# Reshaping a minibinder against a BON domain-containing protein

The binder covered a patch of a BON domain-containing protein from Betaproteobacteria where a helix, a loop and several strands meet. This surface offered aromatic rings for packing, along with histidine, arginine and backbone groups for polar bonds.

Target sequence: MKMQLHALPFDSQIRVLKAVDDQIITAKIQTALVQHESMQHAFIHVQTFAGGVELTGWVSKAAQKQLAVALAADIQGVSYVVNNLSVRG

The starting minibinder, 88 residues long: MSREERLARAKERFNEIIEEEMESGEEFNALMAAFDETGSIDILNDIIEYLADLLVKAGIVYEDRNILLNHFWDNIDAYVAAWKEAQQ

The predicted pose of the binder on its target:
Amino acid sequence: MKMQLHALPFDSQIRVLKAVDDQIITAKIQTALVQHESMQHAFIHVQTFAGGVELTGWVSKAAQKQLAVALAADIQGVSYVVNNLSVRG
Amino acid sequence: MSREERLARAKERFNEIIEEEMESGEEFNALMAAFDETGSIDILNDIIEYLADLLVKAGIVYEDRNILLNHFWDNIDAYVAAWKEAQQ
Repeated sequence: MKMQLHALPFDSQIRVLKAVDDQIITAKIQTALVQHESMQHAFIHVQTFAGGVELTGWVSKAAQKQLAVALAADIQGVSYVVNNLSVRG
Repeated sequence: MSREERLARAKERFNEIIEEEMESGEEFNALMAAFDETGSIDILNDIIEYLADLLVKAGIVYEDRNILLNHFWDNIDAYVAAWKEAQQ
């Protein structure tokens, strides 16, 4: 049976139970990354747990890795950042 | 166009792209098969990069691409399940 991709809605995410503070931190980091002009050619997935932040995905320049960590670390509530970004491009 | 309207159109276009790739995209299907076999984050990143390139070519702006690709990453198990059904 072929499943229609229109039935894979953006509303049916698997919910991961985490503290409200972690969800807020993730959203603030994602906003900072999207708004920064230097991050236009990257993909960065952000996961926050108990104030620890993990960045995965890829950037096109090595300087973007350092910038992404700096933007994430600057968000209130972030205790440390694990940088698992790769340079691709 | 409002930000909400733009994103809604981008979501529709993304679904169309994925459906087209599942039906006939040789590289996409090879990457999905490799991810299904290995669970490799490196392969997931290859899939994301492949999709990102298609979204750029479709004229989808960075903010929307970021939302769409994070949705794909966060729901990868559902996309793999849909992909498996499409390959039958």

The binder's third and fourth helices lay across target Val34, Phe43, His45, Trp58 and Arg88, while its first and fourth helices also touched the target's N-terminal stretch. Every structure and outcome here was computed, and none was measured in an experiment. Each trial was compared with the parent sequence, meaning the best design up to that point.

## Trial 1: I48F

Binder Ile48, in helix 3, rested against target Phe43 and Trp58. Replacing it with phenylalanine was predicted to be deleterious. The complex could not be modelled with confidence, so the new contacts were unknown, though a rigid ring may have been too bulky for the site.

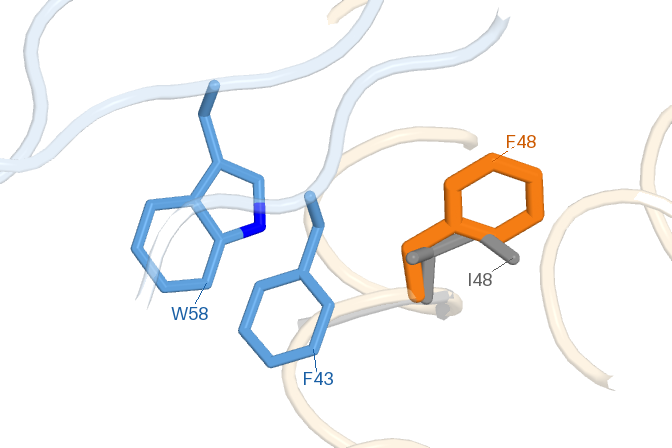
The I48F replacement beside target Phe43 and Trp58, with the old side chain gray, the new one orange and target residues blue. Only one of the repeated predictions is pictured each time, with dashes for its possible hydrogen bonds; a bond that most other predictions lack is treated as absent in the text.

## Trial 2: N15Y/E85Y

In helix 1, binder Asn15 grazed target Leu5, His6 and Phe10, whereas Glu85 in helix 4 had no lasting contact. Changing both to tyrosine had a deleterious predicted effect. No reliable binding arrangement emerged, and neither replacement could be singled out as the cause.

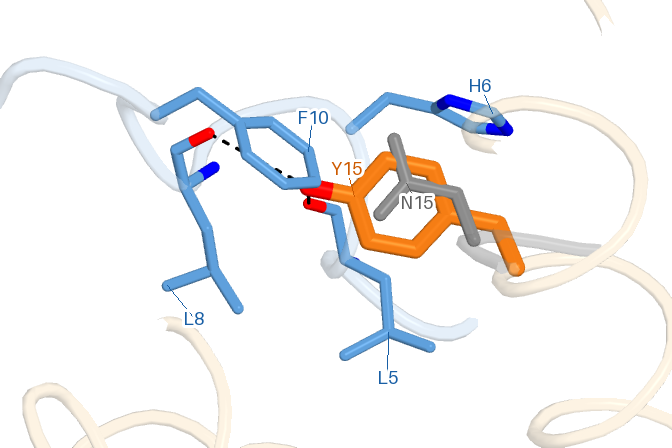
N15Y with target Leu5, His6, Leu8 and Phe10.

## Trial 3: N66Q

Binder Asn66, in helix 4, leaned on Val34 of the target helix. Lengthening it to glutamine was predicted to be beneficial. Gln66 kept that contact and added a hydrogen bond to the backbone of target Ala42, probably because the extra methylene brought its amide within reach of the loop. N66Q entered the parent sequence.

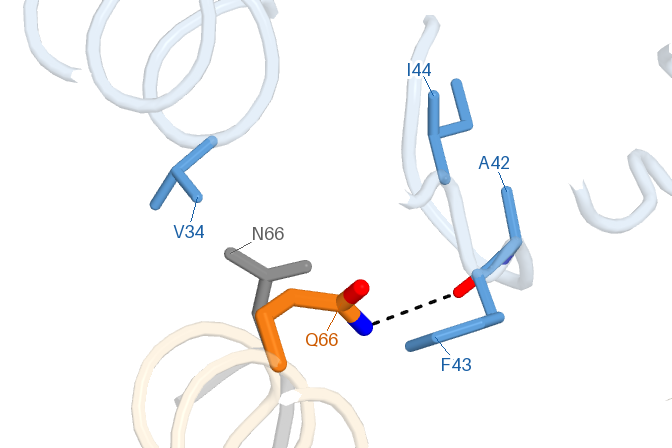
N66Q with target Val34, Ala42, Phe43 and Ile44.

## Trial 4: N45L

Binder Asn45, in helix 3, lay against target Gly57 and Trp58. The prediction for leucine here was beneficial. Leu45 still covered Gly57 but met Phe43 instead of Trp58, and binder Tyr62 gained contact with target His41. A nonpolar side chain plausibly suited this aromatic patch better than an amide, which pays a price for shedding water. N45L was carried forward.

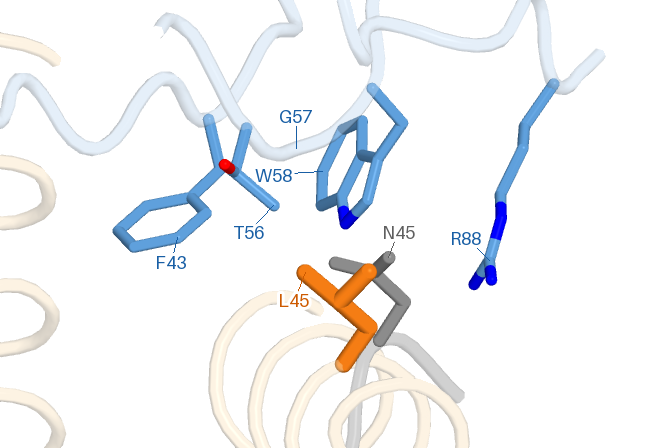
N45L among target Phe43, Thr56, Gly57, Trp58 and Arg88.

## Trial 5: L45N/Q66I

This trial returned binder Leu45, which touched target Phe43 and Gly57, to asparagine. It also put isoleucine in place of Gln66, which contacted target Val34 and bonded to the Ala42 backbone. The pair was predicted to be strongly deleterious.

Asn45 went back to Gly57 and Trp58. Ile66 touched Val34 and Phe43, but its side chain could not hydrogen-bond. Binder Tyr62 picked up a bond to the Ala42 backbone while losing target Met39 and His41, and binder Ala52 lost Trp58. Undoing both earlier gains probably explained the decline, although each replacement's share was unknown. The parent sequence stood.

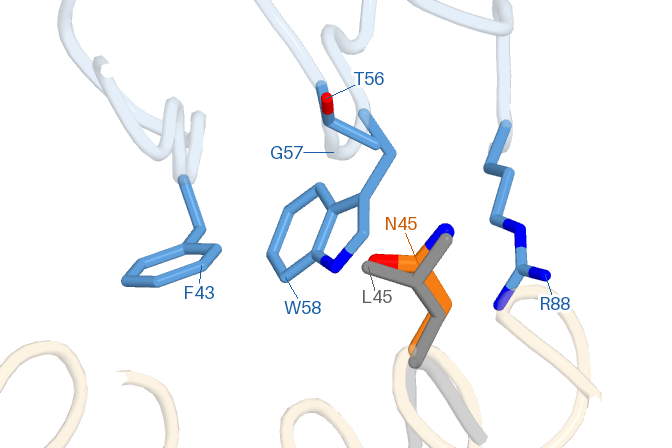
L45N among target Phe43, Thr56, Gly57, Trp58 and Arg88.

## Trial 6: T38S/A52M

Binder Thr38, in helix 2, made no consistent target contact, and Ala52, in helix 3, touched target Trp58. Serine and methionine at these respective positions were together predicted to be beneficial.

Ser38 remained off the interface, while Met52 reached both Phe43 and Trp58. Binder Tyr62 lost contact with target His41 and Ala42. A long, flexible side chain settling against both rings was the likelier source of the gain, but neither replacement was tried alone. Both joined the parent sequence.

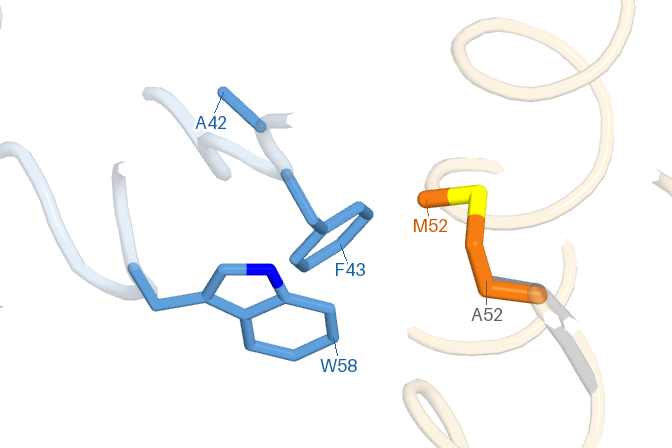
A52M with target Ala42, Phe43 and Trp58, the old binder being superimposed on the new pose.

## Trial 7: I48F

In the updated parent sequence, binder Ile48 packed against target Phe43 alone. Phenylalanine was predicted to be strongly deleterious in this setting. Phe48 still touched Phe43, but binder Leu45 no longer did, and new contacts from binder Tyr62 to target Val34 and from Gln66 to Phe43 did not compensate. The larger ring probably crowded its neighbour away.

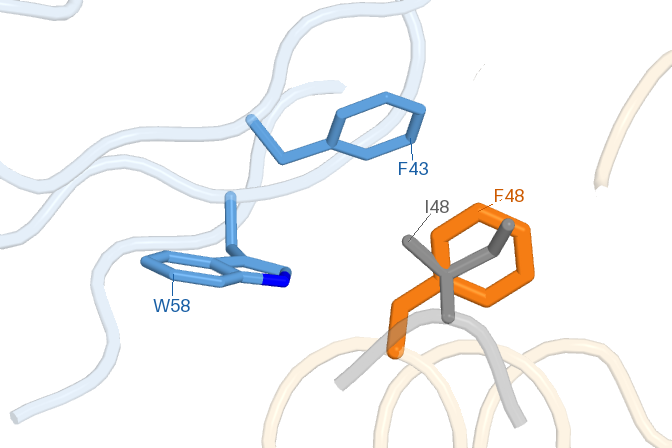
I48F beside target Phe43 and Trp58.

## Trial 8: D42E

Binder Asp42, in helix 3, had begun with a backbone hydrogen bond to target Arg88 but by now had no persistent contact. Extending it to glutamate was predicted to be neutral. Glu42 formed a salt bridge with Arg88, perhaps adding little because binder Asp46 and Glu49 already paired with that arginine. The replacement was not kept.

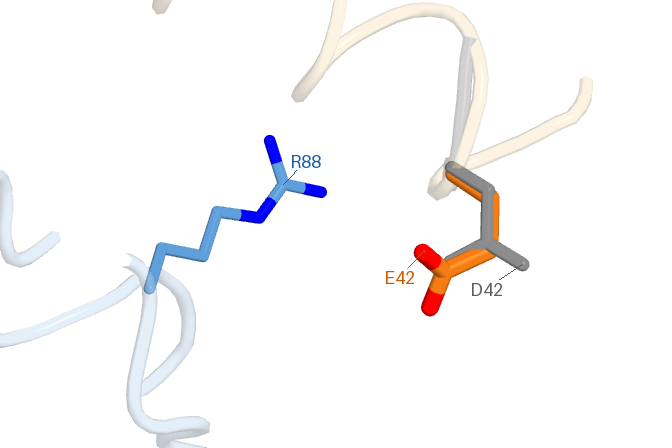
D42E near target Arg88.

## Trial 9: D42E/I48F

Glutamate at the noncontacting binder Asp42 was next combined with phenylalanine at Ile48, which touched target Phe43. The predicted effect was strongly deleterious. Glu42 made a salt bridge and a backbone hydrogen bond with Arg88, and Phe48 contacted Phe43, but binder Leu45 traded Phe43 for Arg88. The two preceding single replacements pointed to I48F as the cause, and the added polar bonds did not rescue it.

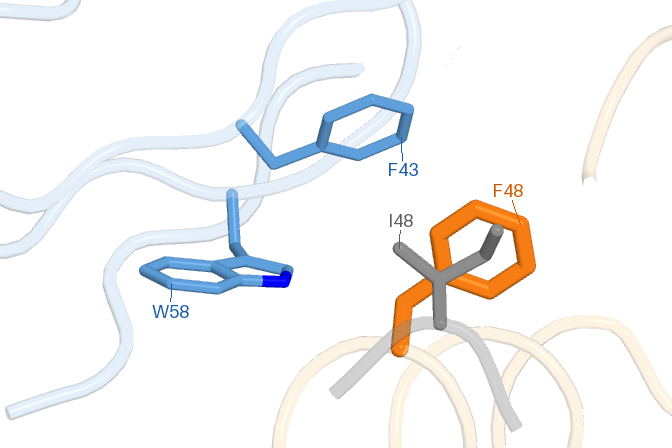
I48F, from the double replacement, with target Phe43 and Trp58.

## Trial 10: I41Q

Binder Ile41, in helix 3, only brushed target Thr56. Glutamine gave a neutral prediction. Its contact with Thr56 was just as faint, suggesting that polarity mattered little at this edge of the interface. Ile41 stayed.

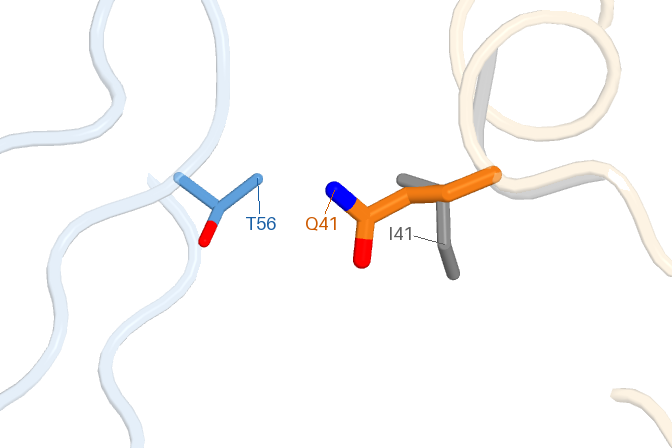
I41Q near target Thr56.

## Trial 11: M52V

Binder Met52 spanned target Phe43 and Trp58. Shortening it to valine was predicted to be deleterious. Val52 only skimmed target His41 and Trp58, and binder Asn70 lost Phe43. Binder Tyr62 gained Val34 and Ala42, and Gln66 gained Phe43, without making up the difference. Like the original alanine, valine seemed too short to engage both rings, and Met52 was retained.

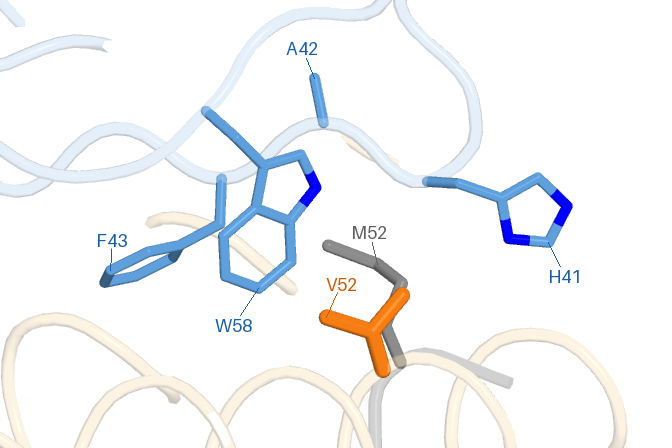
M52V with target His41, Ala42, Phe43 and Trp58.

## Trial 12: L69Y

Binder Leu69, in helix 4, sat against target Phe43. A tyrosine there was predicted to be strongly deleterious. Tyr69 preserved the contact, but binder Met52 and Asn70 both lost theirs with Phe43. As at position 48, an added ring appeared to disrupt the side chains gathered around this residue.

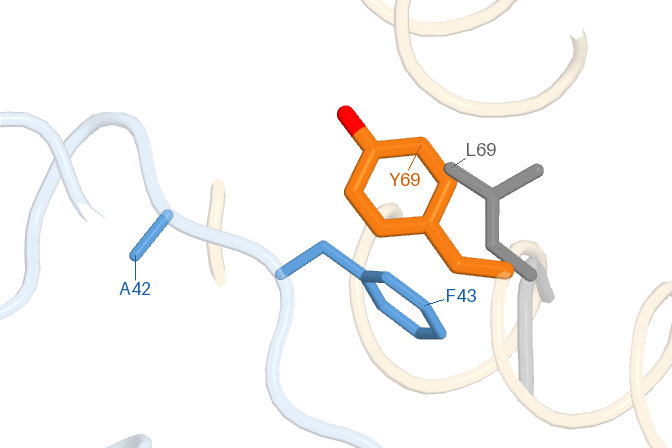
L69Y beside target Ala42 and Phe43.

## Trial 13: L69N/A86W

Two helix 4 residues changed: binder Leu69, on target Phe43, became asparagine, and Ala86, with no regular target contact, became tryptophan. A strongly deleterious effect was predicted. The modelled complex was too uncertain for contacts to be assigned. Losing a nonpolar partner of Phe43 was a plausible reason, though Trp86 could also have contributed. The parent sequence was unchanged.

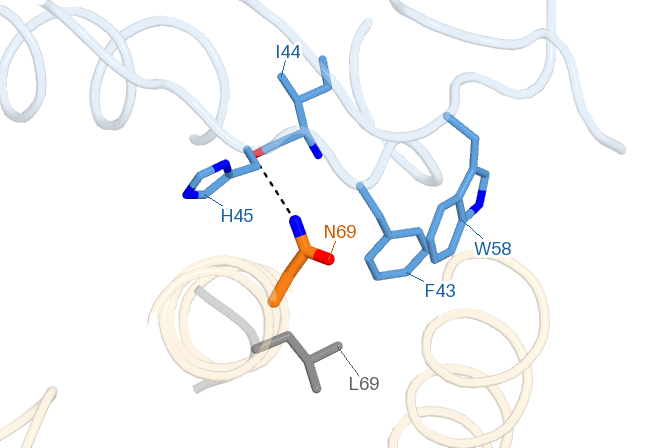
L69N with target Phe43, Ile44, His45 and Trp58.

## Trial 14: R9A

Binder Arg9, in helix 1, did not engage the target. Trimming it to alanine was predicted to be neutral. Ala9 made no steady contact either, so the charge seemed dispensable for the modelled interface. The parent sequence kept Arg9.

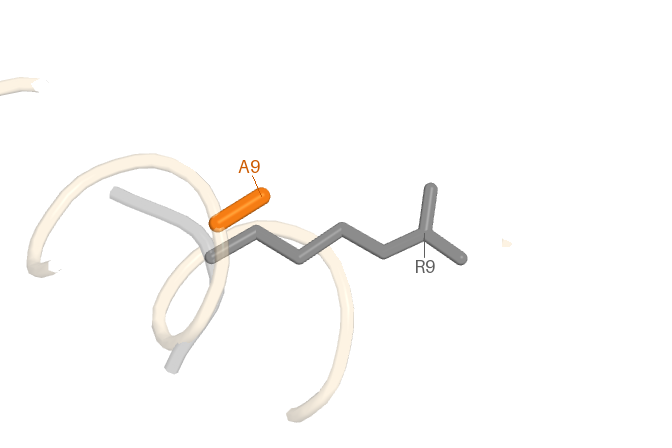
R9A, with no target residue near enough to be drawn.

## Trial 15: N29H

Binder Asn29, in helix 2, also lay away from the target. The prediction for histidine was neutral. His29 found no partner, presumably being too distant, and was not adopted.

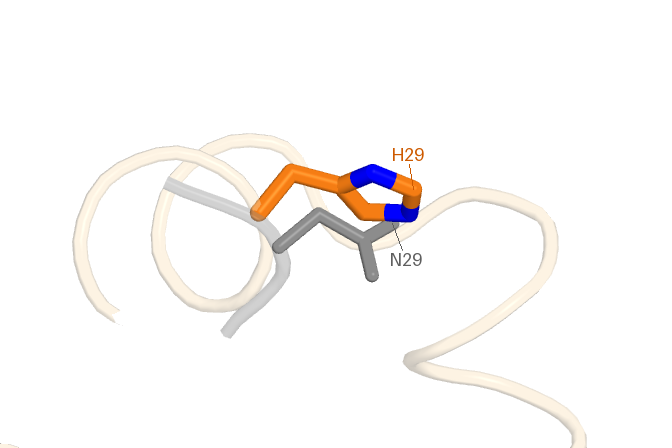
N29H, too far from the target for any of its residues to appear.

## Trial 16: A78V

Binder Ala78, in helix 4, had no sustained target contact. Enlarging it to valine had a neutral predicted effect. The added methyl groups apparently found nothing to pack against on the target, and Ala78 remained.

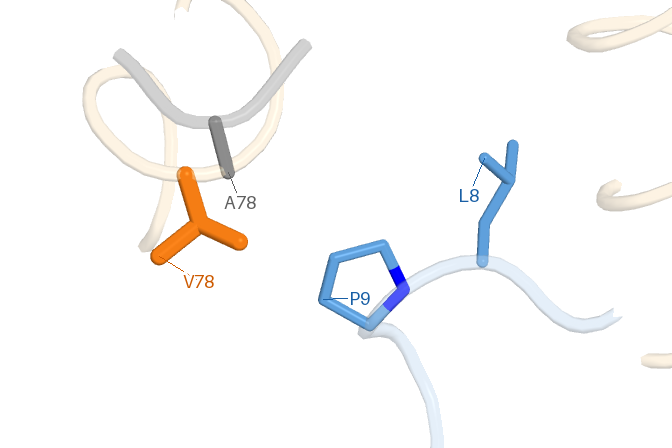
A78V with target Leu8 and Pro9.

## Trial 17: N15L

By this stage, binder Asn15 in helix 1 no longer touched the target with any regularity. Leucine was predicted to be neutral. Leu15 formed no lasting contact, suggesting that a nonpolar group here was not enough to engage the target's N-terminal stretch. It was not carried forward.

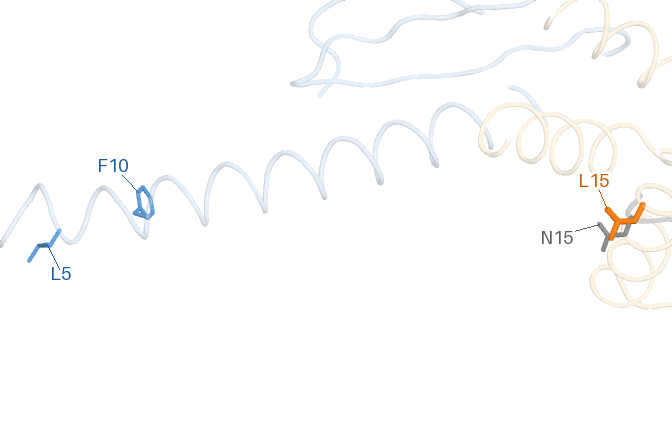
N15L with target Leu5 and Phe10.

## The final design

The best design came from trial 6 and carried T38S/N45L/A52M/N66Q. It was predicted to be far better than the start, with a confidently modelled interface confined to helices 3 and 4.

Final sequence: MSREERLARAKERFNEIIEEEMESGEEFNALMAAFDESGSIDILLDIIEYLMDLLVKAGIVYEDRQILLNHFWDNIDAYVAAWKEAQQ

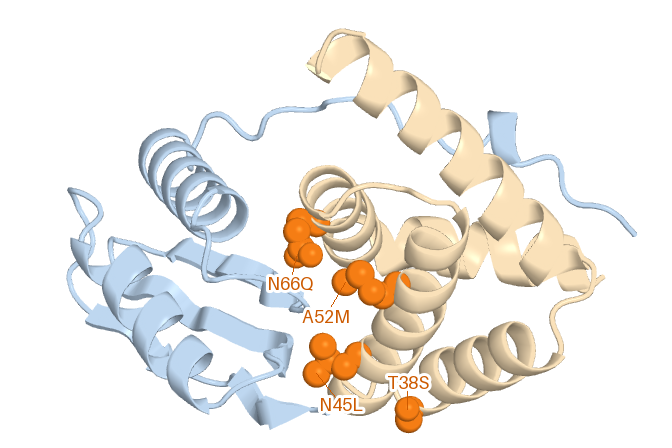
The whole final complex, with the target pale blue, the binder pale orange and side chains that differ from the start as orange spheres.

## What this target wants from a binder

The predictions favored a close-fitting nonpolar cluster around target Phe43: leucine at binder positions 45 and 69, isoleucine at 48, and methionine at 52, long enough to reach Trp58 too. At binder position 66 they favored glutamine, which touched target Val34 while bonding to the Ala42 backbone.

Other modelled contacts ringed this core, though their importance went untested. Binder Asp46 and Glu49 paired with target Arg88, Tyr62 lay on Met39 and Gln40, and Glu63 touched Val34. Binder Asn70 and Trp73 covered Phe43 and His45, and Asp74 hydrogen-bonded to His45.

The predictions argued against phenylalanine at binder position 48, tyrosine at 69, a short side chain at 52 and asparagine at 45, and less certainly against asparagine at 69. Another acid on Arg88 offered no predicted gain, nor did the single replacements tried outside the core.